Researcher: The target is GsiA, the bacterial glutathione import ATP-binding protein.
Target sequence: MDNHDIGGPAQPLLIGQKLVKHFPVKGLPGKRALVRAVDGIDFSVLKGETLGVVGESGCGKSTTARVLMQLIEQDSGELIFDGQSVGSQQMSLRRYRRQVQMVFQDSYSSLNPRLTMEQSVAFGPLVHGIGRREAQARARDLMARVGLEPARFAGRYAHELSGGQRQRVNIARALAVDPRLVILDEAVSALDKSVEAQVINLLLDLKDSLNLTYVFISHDLHVVRYLSDRIMVMYLGEVVEIGPAEALFSGALHPYTRALLSSMPSMDPTQRTLRSPLSGDPPSPIDPPAGCRFHTRCPHAEPVCGQRKPRLYATAHRHAAACLMTEPGAGHSHSPADIILVKEA
Starting binder sequence: MLTFEDAIWELKYDLGLLLLRAFILGASPDIFESEEAIEEKMKKNSSEYKEKFKELFKEFDEEKGTDIVENGEMTFEEFADLIDWLLDLYEKRR

The predicted pose of the binder on its target:
Amino acid sequence: MDNHDIGGPAQPLLIGQKLVKHFPVKGLPGKRALVRAVDGIDFSVLKGETLGVVGESGCGKSTTARVLMQLIEQDSGELIFDGQSVGSQQMSLRRYRRQVQMVFQDSYSSLNPRLTMEQSVAFGPLVHGIGRREAQARARDLMARVGLEPARFAGRYAHELSGGQRQRVNIARALAVDPRLVILDEAVSALDKSVEAQVINLLLDLKDSLNLTYVFISHDLHVVRYLSDRIMVMYLGEVVEIGPAEALFSGALHPYTRALLSSMPSMDPTQRTLRSPLSGDPPSPIDPPAGCRFHTRCPHAEPVCGQRKPRLYATAHRHAAACLMTEPGAGHSHSPADIILVKEA
Amino acid sequence: MLTFEDAIWELKYDLGLLLLRAFILGASPDIFESEEAIEEKMKKNSSEYKEKFKELFKEFDEEKGTDIVENGEMTFEEFADLIDWLLDLYEKRR
Repeated sequence: MDNHDIGGPAQPLLIGQKLVKHFPVKGLPGKRALVRAVDGIDFSVLKGETLGVVGESGCGKSTTARVLMQLIEQDSGELIFDGQSVGSQQMSLRRYRRQVQMVFQDSYSSLNPRLTMEQSVAFGPLVHGIGRREAQARARDLMARVGLEPARFAGRYAHELSGGQRQRVNIARALAVDPRLVILDEAVSALDKSVEAQVINLLLDLKDSLNLTYVFISHDLHVVRYLSDRIMVMYLGEVVEIGPAEALFSGALHPYTRALLSSMPSMDPTQRTLRSPLSGDPPSPIDPPAGCRFHTRCPHAEPVCGQRKPRLYATAHRHAAACLMTEPGAGHSHSPADIILVKEA
Repeated sequence: MLTFEDAIWELKYDLGLLLLRAFILGASPDIFESEEAIEEKMKKNSSEYKEKFKELFKEFDEEKGTDIVENGEMTFEEFADLIDWLLDLYEKRR
């Protein structure tokens, strides 16, 4: 089992096109309403890249992760994996789910307490038809790769491990079927800071040595900045900005992104008193504001922001924002003149 | 071979805790409730959830012509088929 792709120029591994996922709202009298959890998002993830996904609670991060895993199917839009439509004859859902694996936030009981760590890591290969001897060999190799010496740890059970060690096993388990894409959903959030750092460095090492691609979802912006090559910023089910991590942290284009990233808690205790510049609560995802959904909370809002929906407009190489201030001819006082702003892609 | 208890534990990994709990509860995924809160509910009512899983396994047996419930265990291949079946069933019942 060898899913490595190390040749050629950087190419998209995963493309989401106009992905929509809505959920019905129970209890609203006399009205059919939908939570617009994912509401027409476009993005790509390049081979070998880490794409961070950030946003306030309820912005669509978790739903996006589950759609990308195909644990839930989008209502509309398309997923394209390595040039093939997901669910087609060329890329069946079973093949896709082997190629794309998810690491959840470690919970106290995430590993089966009746299985040894070797058995837990070997489980996926066995389900995919790999023989017992080969599955066990893969499990031991992956345990070594995640820093758990097989001679010491293969026979242990979950209760004999620390939280960080259990999460290393969870990572090994996800890698056991030789995936190309790993979705990390709050994968380090339950860990103390010193252990978190060790697991993050492990993830970076594994990405390089196994030529992996990551989608990393976290509310911890320090971790996202450290781990991510590019960041996708979500607000009320939409992508408001996507671009290189350092570009967003040094000069975000969208006012929401600026506010979100500037509110990042400092790891330095002397700076922990910084307050979020975001005002008000997020609007309802059921009936979001017209136009730019952030305009009701935006310090740069103009009437046009409530009237015209901004498109995700590229202003630089792989950096795009859905803000009328960046879109030529959009009618915002800070909008560039209606000329072609051609940037190298 | 997999016992029901082993299969239930491993389903949490493959289907995600939120989706599995929503599926067993017969409701849309609760995107506003934390995984911790949902896990606490499952722990408090573990025997009830195990019975609901047995009902699902019985439906799978009836539809696919397997004997998982009678045998009290399943093969790894049956487990893979069960995952696909559960995901399809969720889409039909949402």
The structures and binding effects discussed here are plausible, but they are computed, not measured.

Researcher: The starting binder is our first reference. How would binding shift if it took on Ile31 to Ala, Phe79 to Leu and Ala80 to Glu?

Modeller: It would probably weaken, by a plain margin, so the reference stays. In the reference, loop residue Ile31 packs on the target's Phe23, and helix 6 residue Phe79 on its Phe123 and Val127. The mutant's pose is too uncertain to show new contacts. Two smaller side chains at greasy contacts may be part of the reason.

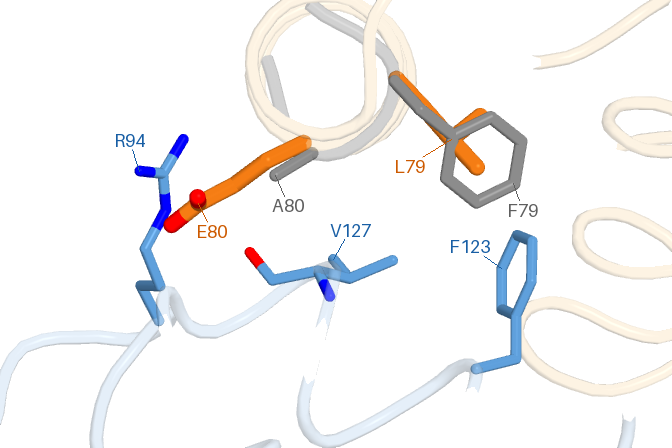
Binder mutations Ala80 to Glu and Phe79 to Leu, old side chains gray and new ones orange, near target Arg94, Phe123 and Val127 in blue, with the mutant laid onto the earlier pose. Dashes in these pictures mark polar contacts in a single prediction; only those that persist from model to model count as bonds in the text.

Researcher: Is the mutant with Trp9 to Phe, Asp14 to Tyr and Asp84 to Glu a gain or a loss for binding, in your view?

Modeller: Seemingly a gain, and a plain one in the prediction. All three mutations enter the reference. On helix 1, Phe9 still packs on the target's Asn112 and Pro113, and Tyr14 now packs on Phe123, where Asp14 had only grazed Leu71. On helix 6, Glu84 keeps a salt bridge with Arg97 and rests against Arg94. An aromatic ring meeting Phe123 plausibly helps, but the three mutations came together.

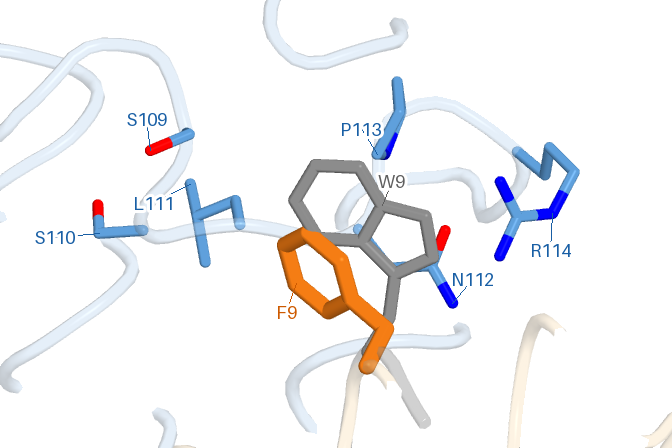
Binder mutation Trp9 to Phe beside target Ser109, Asn112 and Pro113.

Researcher: Is the mutant with Glu36 to Ser, Phe76 to Tyr and Ala80 to Leu worth pursuing for binding?

Modeller: Yes, it is predicted to bind much better, and it becomes the reference. On helix 6, Leu80 packs on the target's Arg94, Val127 and His128, where Ala80 made only slight contact. Tyr76 keeps the old contacts with Phe123, Leu126 and Val127. Residue 36, on helix 3, has no steady target contact either way. The larger greasy side chain at 80 is the likeliest contributor, though nothing isolates it.

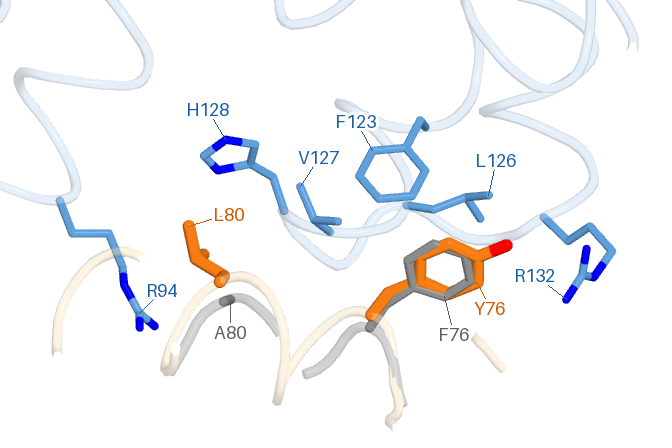
Binder mutations Phe76 to Tyr and Ala80 to Leu near target Arg94, Phe123, Val127 and His128.

Researcher: What happens to binding if we go with Phe9 to Glu, Asp30 to Glu and Glu91 to Arg?

Modeller: Binding gets much weaker in the prediction, so none of these is kept. Glu9 still touches the target's Asn112 and Pro113, but as a charged group instead of a ring, which probably suits Pro113 less. Binder Glu5 also loses its salt bridge with Arg114. Arg91 gains one with the target's Glu73, evidently not enough to compensate.

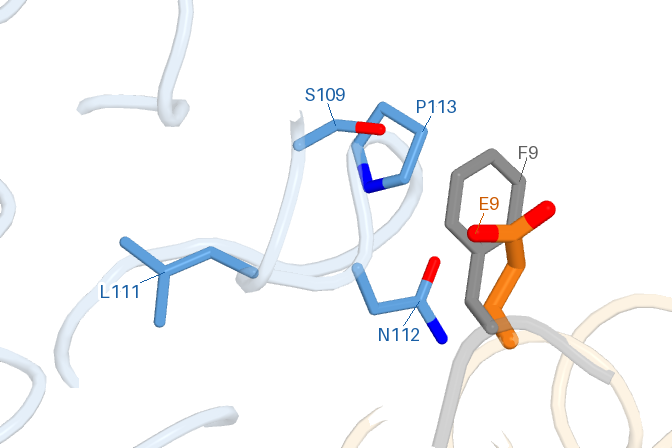
Binder mutation Phe9 to Glu beside target Ser109, Leu111, Asn112 and Pro113.

Researcher: Do Leu15 to Gly, Leu80 to Glu and Glu91 to Arg turn this binder into a better or a worse one?

Modeller: A much worse binder, as modelled, and the reference stands. Glu80 forms a salt bridge with the target's Arg94 and a hydrogen bond to His128, and Arg91 pairs with Glu73. Yet binder Leu19, on helix 2, loses its packing on Arg66, Leu71 and Ile72. That lost greasy contact may outweigh the new polar ones.

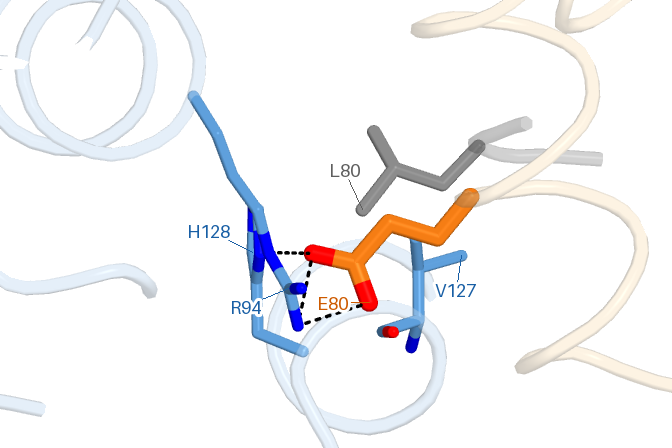
Binder mutation Leu80 to Glu, seen with Gly15 and Arg91 also in the mutant, near target Arg94, Val127 and His128.

Researcher: If we swap in Tyr14 to Gly, Leu80 to Glu and Glu91 to Arg, does the binder hold onto the target any differently?

Modeller: Yes, it is expected to lose hold badly, and the reference is unchanged. Gly14 has no side chain to pack on the target's Phe123, though its backbone hydrogen-bonds to Arg97. Glu80 bridges to Arg94 but gives up His128. The missing ring at 14 is a likely part of the loss, which the three mutations share.

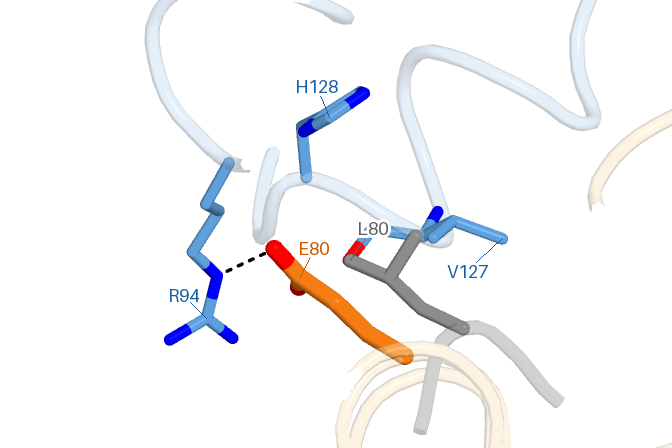
Binder mutation Leu80 to Glu, seen with Gly14 and Arg91 also in the mutant, near target Arg94, Val127 and His128.

Researcher: How would binding shift if the reference took on Leu19 to Ile, Ile31 to Leu and Arg94 to Ala?

Modeller: It would probably weaken, plainly rather than drastically, so these are dropped. Ile19 keeps the target's Leu71 but loses Arg66 and Ile72. Leu31 keeps Phe23 but loses Val35. Ala94, in the binder's end loop, can no longer pair with Asp75, though it also removes a like charge near Lys21. Thinner greasy contact and a lost charge pair both fit the result.

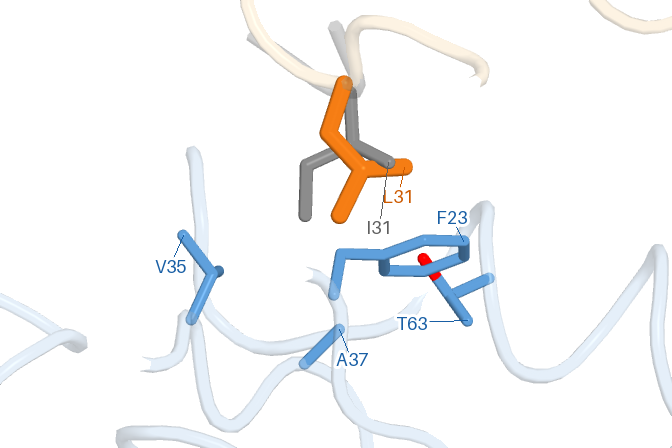
Binder mutation Ile31 to Leu near target Phe23 and Val35.

Researcher: Is the mutant with Glu35 to Pro, Glu39 to Lys and Leu80 to Glu a gain or a loss for binding, in your view?

Modeller: Seemingly a heavy loss, by prediction, with nothing carried forward. On helix 3, Pro35 cannot replace Glu35's salt bridge with the target's Arg66. Lys39 trades a hydrogen bond to Ser109 for a salt bridge with Asp106. Glu80 again pairs with Arg94 and loses His128. Losing the acid opposite Arg66 probably hurts, but its share is unknown.

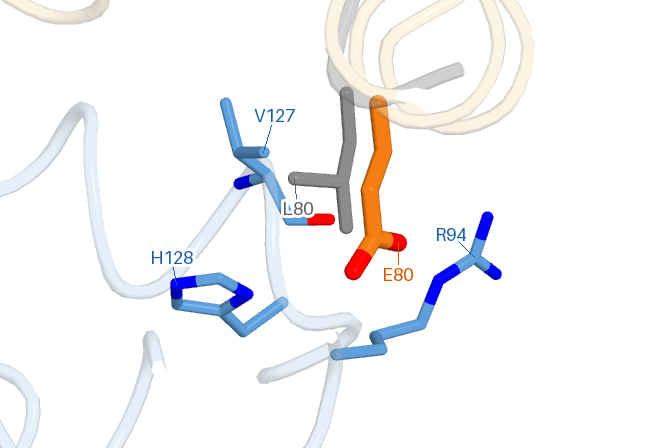
Binder mutation Leu80 to Glu, seen with Pro35 and Lys39 also in the mutant, near target Arg94, Val127 and His128.

Researcher: Is the mutant with Leu2 to Ala, Pro29 to Ile and Leu87 to Ile worth pursuing for binding?

Modeller: No, it is predicted to bind far worse, and the reference holds. There, Leu2 packs on the target's Phe123, Pro29 on Phe23, and Leu87 on Leu71 and Arg97. The mutant gets no trustworthy pose, so its contacts cannot explain the drop. Ala2 does offer less greasy surface to Phe123.

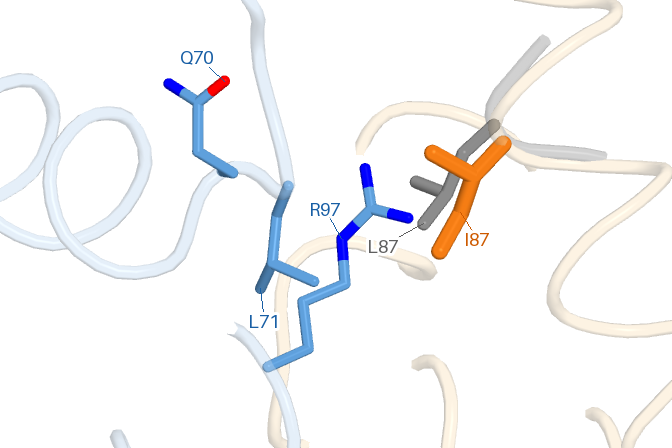
Binder mutation Leu87 to Ile near target Leu71 and Arg97, with the mutant laid onto the earlier pose.

Researcher: What happens to binding if we go with Glu10 to Asp, Tyr14 to Phe and Leu15 to Lys?

Modeller: Binding gets much weaker in the prediction, and the reference stays put. All three sit on helix 1. Glu10 forms a salt bridge with the target's Arg173, Tyr14 packs on Phe123, and Leu15 lies at the edge near Leu71. Asp10 keeps the charge and Phe14 keeps the ring, so the size of the drop is hard to explain, and the model is unsure where this mutant sits.

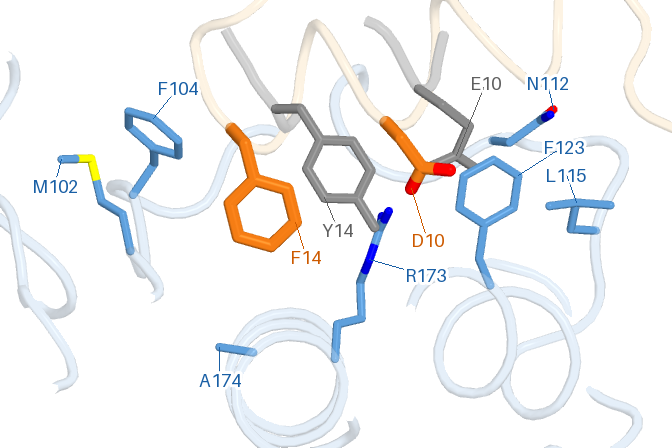
Binder mutations Tyr14 to Phe and Glu10 to Asp near target Phe123 and Arg173, with the mutant laid onto the earlier pose.

Researcher: Do Glu5 to Arg, Phe79 to Met and Tyr90 to Phe turn this binder into a better or a worse one?

Modeller: A far worse binder, as computed, so none is adopted. Arg5 loses the salt bridge that Glu5 makes with the target's Arg114, and like charges there would repel. Met79 keeps Phe123 but swaps Val127 for Leu115. The whole binder also shifts, and Glu10 loses Arg173, so the damage cannot be pinned to one mutation.

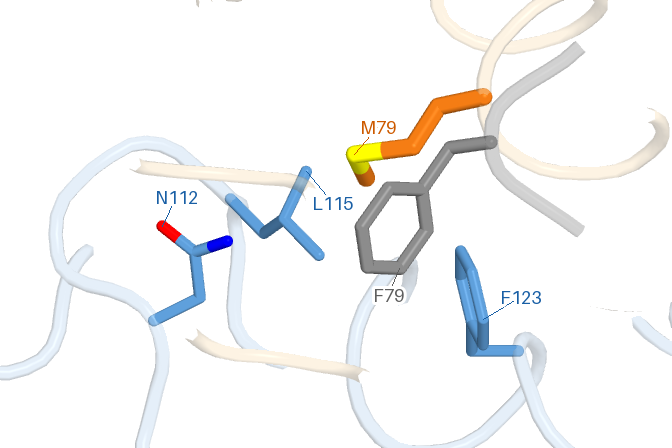
Binder mutation Phe79 to Met near target Asn112, Leu115 and Phe123, with the old binder laid onto the new pose.

Researcher: If we swap in Phe79 to Trp, Leu87 to Glu and Glu91 to Lys, does the binder hold on any differently?

Modeller: Yes, it is expected to lose much of its hold, and the reference remains. Trp79 still packs on the target's Phe123 and Val127. Glu87 gains a salt bridge with Arg97 but gives up Leu71, a greasy neighbour that a charge suits poorly. Lys91 barely reaches Glu73. The pose moves too, and binder Leu19 loses Arg66 and Leu71.

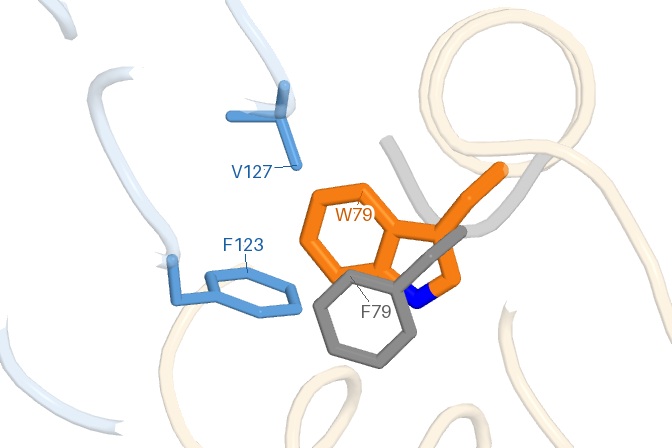
Binder mutation Phe79 to Trp beside target Phe123 and Val127.

Researcher: How would binding shift with Phe9 to His, Tyr14 to Gly and Glu84 to Asp?

Modeller: It would probably weaken severely, so the reference keeps Phe9, Tyr14 and Glu84. These pack on the target's Asn112 and Pro113, on Phe123, and on Arg94, where Glu84 also forms a salt bridge. No reliable pose shows what replaces them. Removing the ring at 14 is one plausible cause.

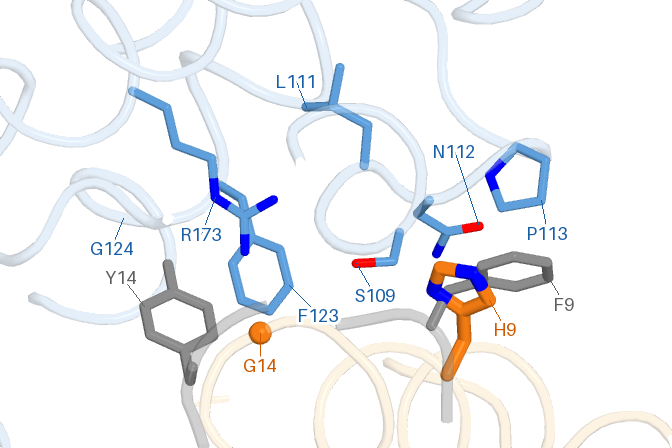
Binder mutations Phe9 to His and Tyr14 to Gly near target Asn112, Pro113 and Phe123.

Researcher: Is the mutant with Leu2 to Arg, Glu10 to Leu and Tyr76 to Trp a gain or a loss for binding, in your view?

Modeller: Seemingly a large loss, by prediction, and nothing carries over. Leu10 cannot form Glu10's salt bridge with the target's Arg173, and Arg2 puts a charge where Leu2 met Phe123. Either could contribute. Trp76 is harder to judge, since the mutant's pose is not dependable.

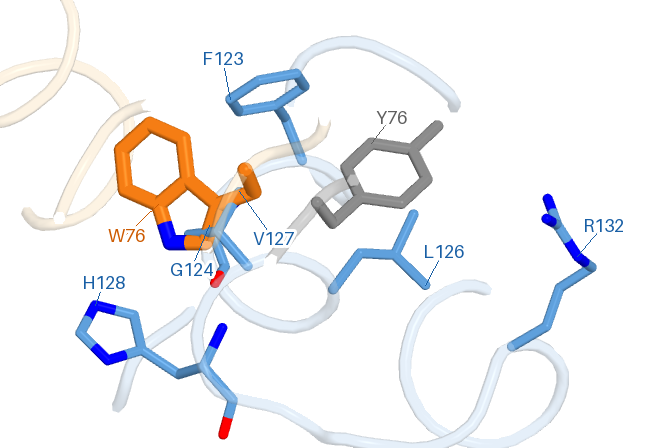
Binder mutation Tyr76 to Trp near target Phe123, Leu126 and Val127, with the mutant laid onto the earlier pose.

Researcher: Is the mutant with Glu5 to Asp, Leu15 to Thr and Leu18 to Tyr worth pursuing for binding?

Modeller: No, it is predicted to bind far worse, and the reference stands. Asp5 keeps the charge but loses the salt bridge with the target's Arg114, leaving a hydrogen bond from its backbone. Tyr18, on helix 2, moves from Arg66 to Ile72, while binder Leu19 loses Arg66, Leu71 and Ile72. The shorter acid and the lost greasy packing both fit the drop.

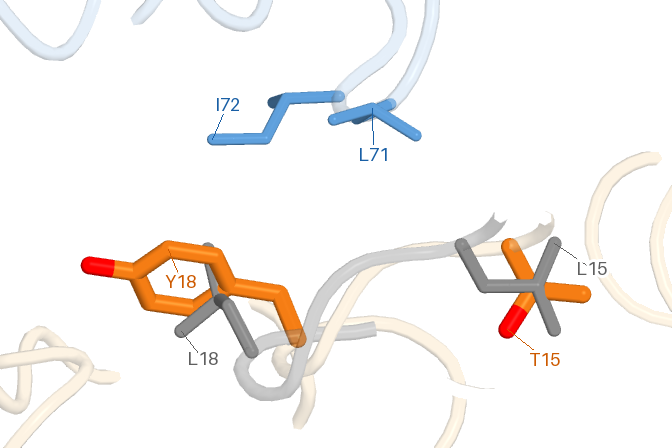
Binder mutations Leu18 to Tyr and Leu15 to Thr near target Leu71 and Ile72, with the old binder laid onto the new pose.

Researcher: What happens to binding if we go with Leu2 to Phe, Phe9 to Met and Glu84 to Gly?

Modeller: Binding gets much weaker in the prediction, so the reference is kept. Gly84 loses both packing and salt bridge at the target's Arg94, as expected without a charged side chain. Phe2 leaves Phe123 for Arg114 and Leu115, while Met9 still packs on Asn112 and Pro113. The pose shifts as well, and Glu5 loses Arg114.

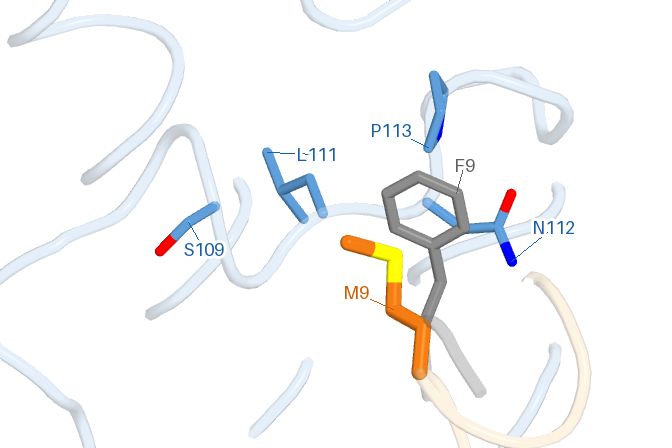
Binder mutation Phe9 to Met beside target Asn112 and Pro113.

Researcher: Which design is best overall, then?

Modeller: The one carrying Trp9 to Phe, Asp14 to Tyr, Glu36 to Ser, Phe76 to Tyr, Ala80 to Leu and Asp84 to Glu. It is predicted to bind far better than the starting binder.
Final binder sequence: MLTFEDAIFELKYYLGLLLLRAFILGASPDIFESESAIEEKMKKNSSEYKEKFKELFKEFDEEKGTDIVENGEMTYEEFLDLIEWLLDLYEKRR

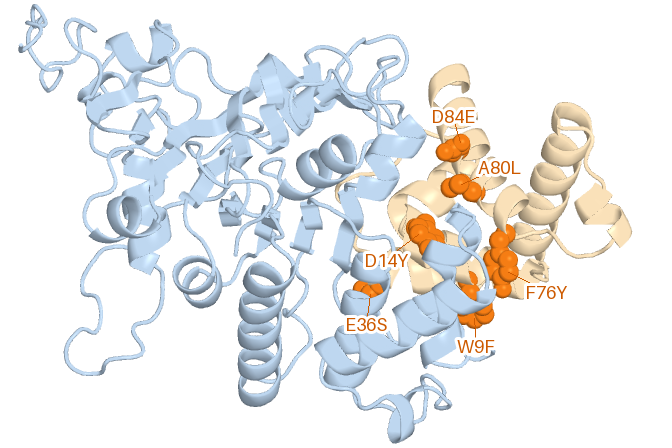
The whole final complex, target pale blue and binder pale orange, with the side chains that differ from the start as orange spheres.

Researcher: What does this target want from a binder?

Modeller: The predictions favor a greasy, partly aromatic core ringed by acids. Around the target's Phe123 and Val127, they favor Leu2, Tyr14, Tyr76, Phe79 and Leu80 on the binder. Phe9 suits Asn112 and Pro113. Leu18, Leu19 and Leu87 cover the patch around Arg66, Leu71 and Ile72, while Pro29 and Ile31 cover Phe23.

The target's arginines call for acids: Glu5 for Arg114, Glu10 for Arg173, Glu35 for Arg66, and Asp81 and Glu84 for Arg94. Even Asp at 5, 10 or 84 appears only in mutants predicted to be much worse.

What to avoid is Glu at 80, which loses in every mutant that has it despite pairing with Arg94, along with Gly at 14 and smaller or charged replacements in the greasy core. Position 91 stays open: Arg or Lys should suit the target's Glu73 better than Glu91 does, yet both were seen only in losing company. Since mutations always came in threes, each of these lessons is a leaning, not a proof.